User: An arginine sits beside a patch of leucines on a largely helical face of my target, a phosphopantetheine-binding protein from Streptomyces. My binder is a nanobody.

Target: MSQDRTDSHVKPNMQLHTSGGPRMADSAVEKFDALVALIRDVKPSLNSTQITAEHSVVEDLGLDSLDILQLSRKVNRDFGGTFDLEEWESDSDTHHRSVGSILRHLESATV

Starting binder: QWQLVESGGGLVQAGGSLRLSCTASGFSVRSHPTGWYRQTAGNEREWVAFILPGGFEIYADSVKGRFTISRDNAKNTVYLQMNSLKPEDTAVYYCATEENVDSILDPDNLYWGQGTPVTVSS

The predicted pose of the binder on its target:
Amino acid sequence: MSQDRTDSHVKPNMQLHTSGGPRMADSAVEKFDALVALIRDVKPSLNSTQITAEHSVVEDLGLDSLDILQLSRKVNRDFGGTFDLEEWESDSDTHHRSVGSILRHLESATV
Amino acid sequence: QWQLVESGGGLVQAGGSLRLSCTASGFSVRSHPTGWYRQTAGNEREWVAFILPGGFEIYADSVKGRFTISRDNAKNTVYLQMNSLKPEDTAVYYCATEENVDSILDPDNLYWGQGTPVTVSS
């Protein structure tokens, strides 16, 4: 029996599929999209800006220290309270405050 | 009980400097995020600057580059050095603290001093 290995079939992305049941936002893509939405909530001028995991929230996206505190609180609200702002900042020379480093910090909290 | 006593407010000409002090009792500024809000007549209190237990300093955009927060753990005191003062810096300055970093953006969760008035004249 063949398998369907089609060309990353284009999802019917315009019509929201309305499956039943609640959805989990646990996939890496869903977590990244959720974080980007929080960044845009903190700094709405970024609503039209492409945001990647490699962007620094400070040097590339322009968040100041108060924005970072606000983001930290929203991340803790939405990701189960596992982000430690001061620990993340203590390593900033290594991760350059990148968007992806926030996600990695959340994942390492399971350590 | 926690107490915060501010001092150092007063009248100063635009371009001048003041240093505010906030001496804490009942808790340690080493372990509690502590900092400053300010309030102008008819407005809500607005964030100025905080210093977190690990030393991370957080400033409102309107004061960055002009104000510096610091602390002396041995004196249990937080300072706000205010340079290049402008008339719009005129306000009552309140020292504030909280047990958790996540709570310092919500004024209803903060413990407050009585405030020290600052007037910047042109």

Reply: Nothing here is measured: structures and effects on binding are all computed predictions. Numbering is sequential along each chain, and each step is compared with the parent, the best design so far.

User: After Glu57Tyr and Tyr59Asn in CDR2, how well does this binder bind?

Reply: Glu57 grazes target Ser65, and Tyr59 forms a backbone hydrogen bond with it. The variant probably binds far less well. No reliable pose emerges, so contacts cannot say which change matters.

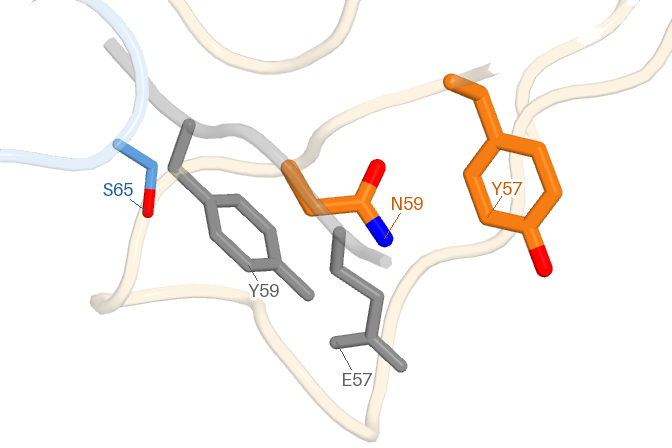
Glu57Tyr and Tyr59Asn by target Ser65, with old side chains gray, new ones orange and target residues blue. Throughout, dashed lines are the polar contacts of just the one model drawn; a bond that most other predictions lack is treated as absent in the text.

User: Is the Phe56Leu, Ser103Glu variant going to bind worse?

Reply: Phe56 in CDR2 rests against target Leu85 and Glu89, while Ser103 in CDR3 has no stable partner. No, it is predicted to bind better, and becomes the parent. Leu56 keeps both contacts and adds packing and a backbone hydrogen bond with target Glu86, while Glu103 brushes target Arg73. A smaller side chain may let CDR2 settle closer, outweighing losses such as binder Lys64's salt bridge to target Asp64.

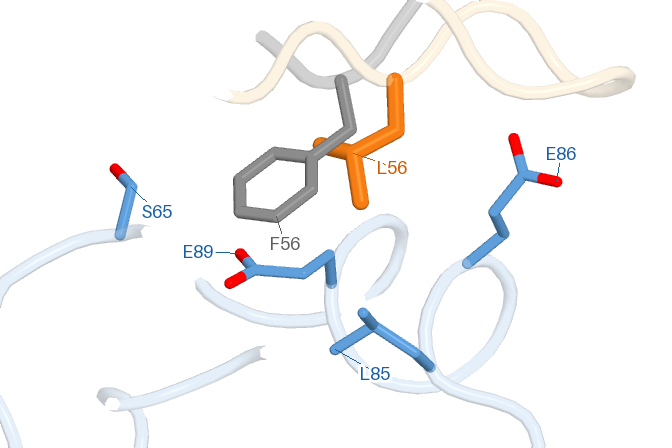
Phe56Leu with target Ser65, Leu85, Glu86 and Glu89.

User: Describe how predicted affinity responds to Leu52Ile and Tyr59Trp.

Reply: In CDR2, Leu52 leans on target Glu86, and Tyr59 now skims target Ser65 and Leu66. Predicted affinity falls. Trp59 gains a backbone hydrogen bond with target Ser65, but binder Gly55 and Leu56 lose theirs to Glu86. Ile52 still meets that glutamate, though its branching near the backbone may disturb the turn.

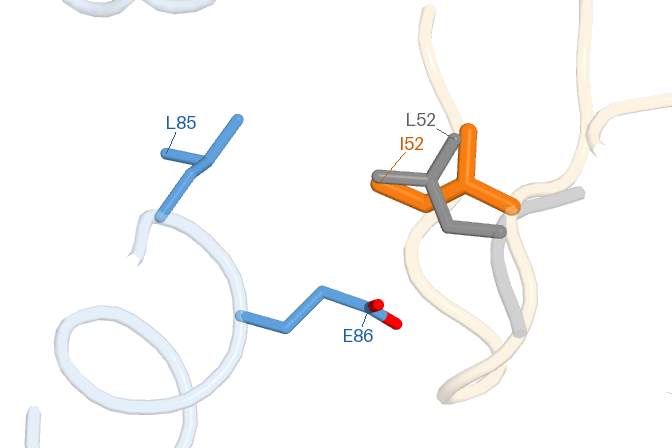
Leu52Ile with target Leu85 and Glu86.

User: Do Leu52Phe and Asp102Thr push affinity up or down?

Reply: Leu52 contacts target Glu86, and Asp102 in CDR3 hydrogen-bonds with target Arg73 and Asn76. Predicted affinity goes sharply down. There is no dependable pose, perhaps because the ring crowds CDR2 or threonine cannot replace aspartate's bonds.

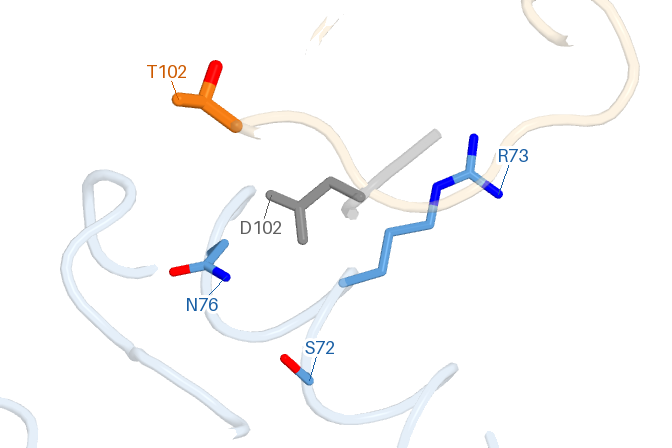
Asp102Thr overlaid on the parent's pose, with target Ser72, Arg73 and Asn76.

User: Suppose someone swaps in Gly55Tyr and Leu105His. Is that an upgrade?

Reply: Gly55's backbone bonds to target Glu86, and Leu105 in CDR3 lies against target Leu69 and Gln70. No, a large predicted downgrade, with no convincing pose. The turn may need glycine's flexibility, and polar histidine may suit the leucine patch poorly.

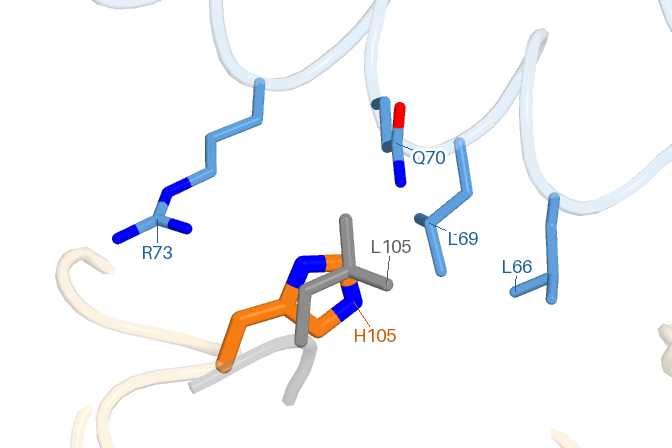
Leu105His overlaid on the parent's pose, with target Leu66, Leu69, Gln70 and Arg73.

User: How well does it bind after Ile58Leu and Asp102Gln?

Reply: Ile58 in CDR2 covers target Ser65 and Leu69, while Asp102 holds target Arg73 and Asn76. Probably less well than before. Leu58 keeps the same partners, but Gln102 merely rests against Asn76, so the lost hydrogen bonds are the likelier cause.

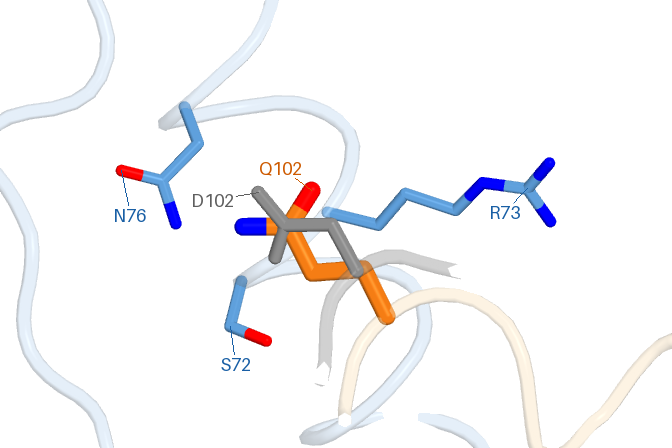
Asp102Gln with target Ser72, Arg73 and Asn76.

User: Will the Asp102Leu, Leu105Phe variant bind worse?

Reply: Asp102 bonds with target Arg73 and Asn76, and Leu105 meets target Leu69 and Gln70. Yes, it is predicted to be far worse, and finds no reliable pose. Leucine lacks aspartate's polar group, and phenylalanine may be too bulky.

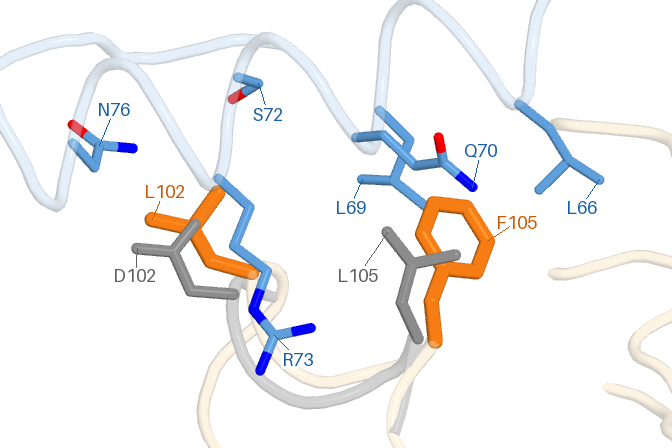
Asp102Leu and Leu105Phe overlaid on the parent's pose, near target Leu69, Gln70, Arg73 and Asn76.

User: What happens to predicted affinity with Val101Ile and Leu105Ile?

Reply: In CDR3, Val101 just reaches target Leu69, while Leu105 sits against it and Gln70. Predicted affinity falls steeply. Ile101 and Ile105 gain backbone hydrogen bonds with target Arg73 and Gln70 respectively, but binder Asp102 loses Arg73. This mixed exchange does not explain so large a drop.

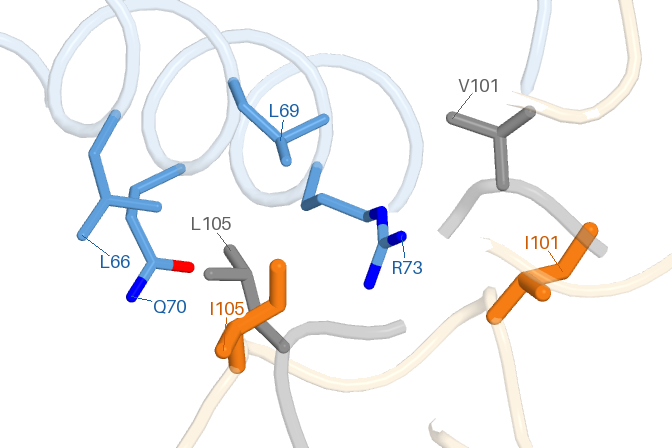
Val101Ile and Leu105Ile with target Leu66, Leu69, Gln70 and Arg73.

User: In your opinion, do Pro33Leu and Ile104Leu move affinity up or down?

Reply: Pro33 in CDR1 has no lasting contact, and Ile104 in CDR3 touches target Leu69. Up, in the prediction, and both changes carry forward. The pose shifts: Leu33 takes over Leu69, and Leu104 lies along target Arg73 and Lys74. Binder Phe50 reaches target Leu66, binder Glu98 forms a salt bridge with Arg73, and binder Asp61 no longer sits near like-charged target Asp64. Better hydrophobic cover and charge pairing may both help.

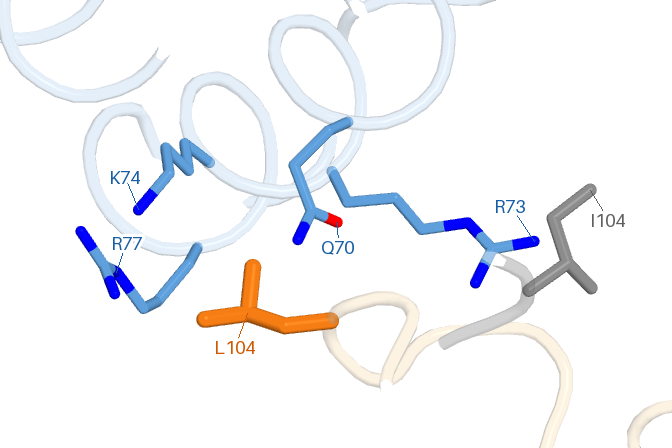
Ile104Leu, with the old binder overlaid on the new pose, near target Gln70, Arg73, Lys74 and Arg77.

User: Would Pro53Glu with Leu105Gln be an upgrade?

Reply: Pro53 in CDR2 grazes target Glu86, and Leu105 now contacts target Leu66, with a backbone bond to Gln70. No, a large predicted downgrade. Glu53 gains a salt bridge with target Arg73, but binder Glu103 loses its backbone bond there, and Gln105 hardly reaches Gln70. Losing leucine's hydrophobic packing plausibly outweighs the new bridge.

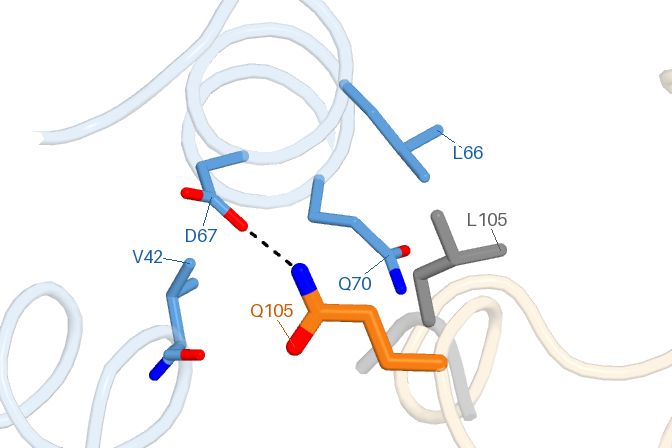
Leu105Gln, with the old binder overlaid on the new pose, near target Val42, Leu66, Asp67 and Gln70.

User: After Ser28Thr and Val101Pro, how well does it bind?

Reply: Ser28 in CDR1 has no regular partner, and Val101 has a backbone bond to target Arg73. Probably better than before, making this the parent. Thr28 stays unengaged, Pro101 keeps the bond, and binder Phe50 adds target Leu69. Proline may stiffen CDR3 in a useful shape, though neither change is tried alone.

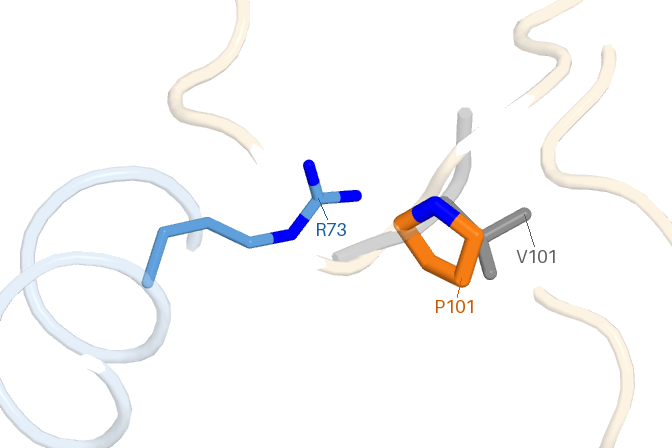
Val101Pro with target Arg73.

User: Is the Leu33Tyr, Pro53Ala variant going to bind worse?

Reply: Leu33 presses on target Leu69, and Pro53 skims target Glu86. Yes, far worse by prediction. Both replacements keep those contacts, but binder Leu104 loses target Arg73 and binder Leu105 trades target Leu66 for Leu69. Tyrosine's bulk may displace CDR3, or alanine may loosen CDR2.

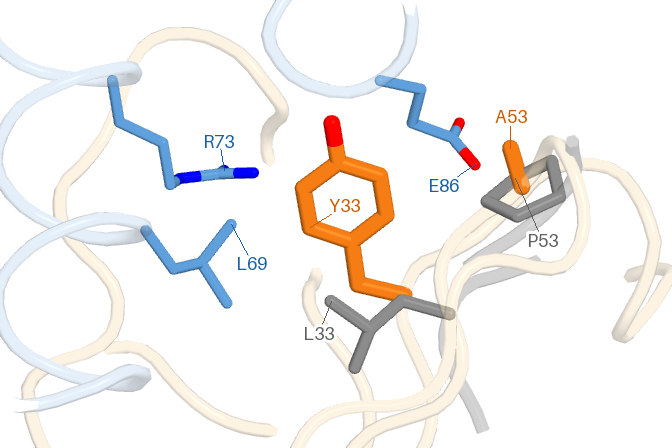
Leu33Tyr and Pro53Ala with target Leu69, Arg73 and Glu86.

User: Describe the effect of Glu98Trp and Leu105Ile on predicted affinity.

Reply: Glu98 in CDR3 pairs with target Arg73, and Leu105 engages target Leu66 and Gln70. Predicted affinity falls sharply. Trp98 finds no stable partner, while Ile105 keeps Gln70 but leaves Leu66 for target Leu69 and Arg73. The lost salt bridge likely hurts, and isoleucine's shape may too.

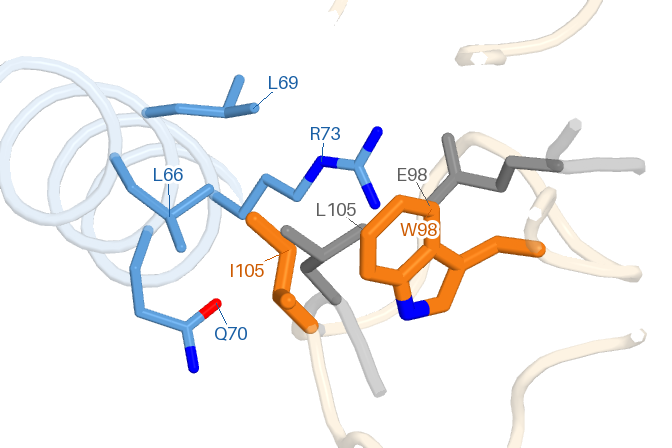
Glu98Trp and Leu105Ile with target Leu66, Leu69, Gln70 and Arg73.

User: Do Leu33Pro and Pro101Phe send affinity up or down?

Reply: Leu33 covers target Leu69, and Pro101's backbone bonds to target Arg73. Far down, as modelled, with no trustworthy pose. Losing leucine's packing or proline's rigidity in CDR3 could each contribute.

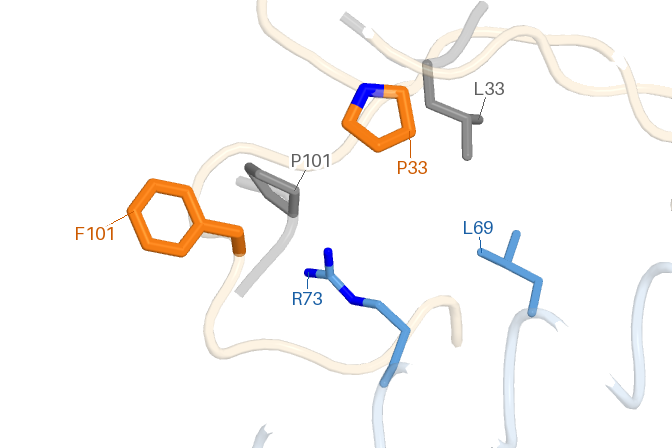
Leu33Pro and Pro101Phe with target Leu69 and Arg73.

User: Suppose Leu52Arg and Glu98Thr go in. Is that an upgrade?

Reply: Leu52 rests on target Glu86, and Glu98 pairs with target Arg73. No, a large predicted downgrade. The pose shifts, Arg52 lies against target Leu69, and Thr98 has no steady partner. Binder Gly54 and Gly55 also lose their bonds to Glu86, so weakening both polar anchors probably explains it.

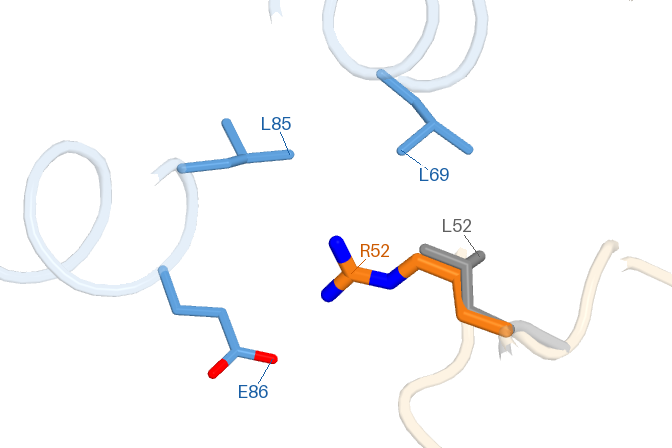
Leu52Arg, with the old binder overlaid on the new pose, near target Leu69, Leu85 and Glu86.

User: How well does it bind after Pro53Lys and Glu103Ser?

Reply: Pro53 brushes target Glu86, and Glu103 has a backbone bond to target Arg73. Probably less well. Lys53 forms no salt bridge, Ser103 disengages, and binder Leu105 loses target Leu66 and Gln70. Glutamate may help hold CDR3 beside the arginine.

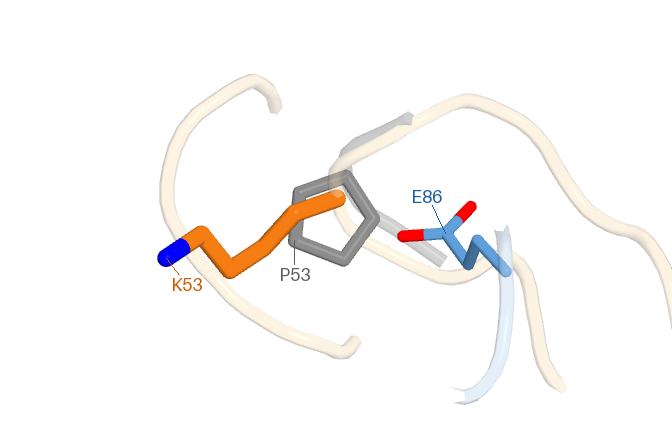
Pro53Lys with target Glu86.

User: Will the Phe50Asp, Glu98Gln variant bind worse?

Reply: Phe50 in CDR2 spans target Leu66 and Leu69, and Glu98 bridges to target Arg73. Yes, it is expected to bind far worse. In a shifted pose, Asp50 hydrogen-bonds with target Ser65 and Gln98 only grazes Leu66. The likely cost is losing hydrophobic cover and a charge pair together.

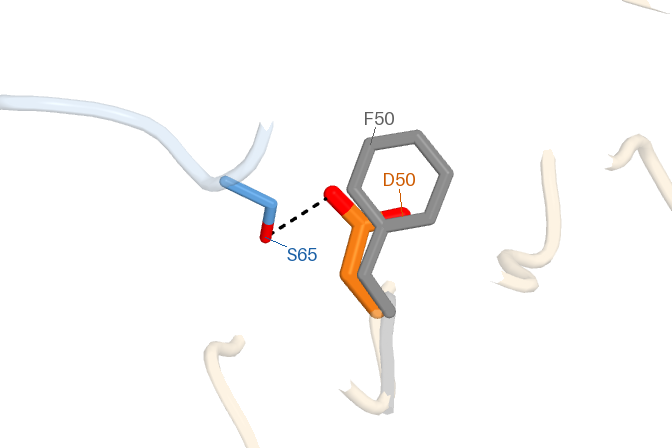
Phe50Asp, with the old binder overlaid on the new pose, near target Ser65.

User: Which design is best overall?

Reply: The one carrying Ser28Thr, Pro33Leu, Phe56Leu, Val101Pro, Ser103Glu and Ile104Leu. It is predicted to bind far better than the start, with a confidently modelled interface.

Final binder: QWQLVESGGGLVQAGGSLRLSCTASGFTVRSHLTGWYRQTAGNEREWVAFILPGGLEIYADSVKGRFTISRDNAKNTVYLQMNSLKPEDTAVYYCATEENPDELLDPDNLYWGQGTPVTVSS

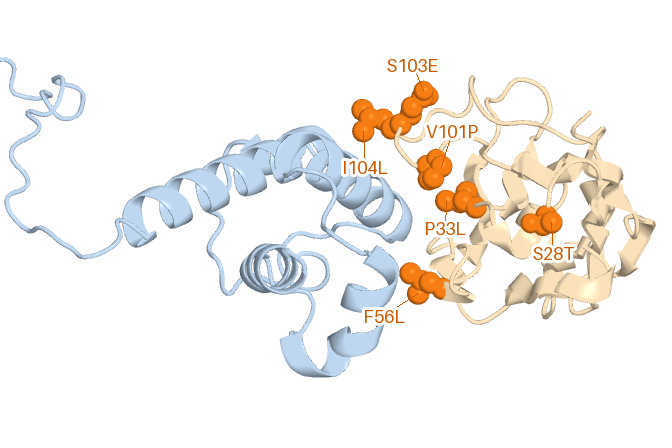
The final complex, with the target pale blue, the binder pale orange and side chains that differ from the start as orange spheres.

User: What does this target want from a binder?

Reply: The predictions favor hydrophobic cover for target Leu66 and Leu69, supplied by binder Leu33, Phe50, Ile58, Leu105 and framework Trp47. At target Glu86, they favor a compact CDR2 turn, with backbone bonds from Gly54, Gly55 and Leu56 and packing from Leu52. At target Arg73, they favor an acidic partner, binder Glu98, supported by backbone bonds from Pro101 and Glu103 and packing from Leu104.

They argue against replacing binder Leu52, Pro53, Glu98 or Leu105, since every variant that does so fares worse, even with isoleucine for leucine. Aromatic bulk at binder positions 33, 55 and 101 and charge at 50 also look unfavorable. Because the changes come in pairs, each preference remains an inference.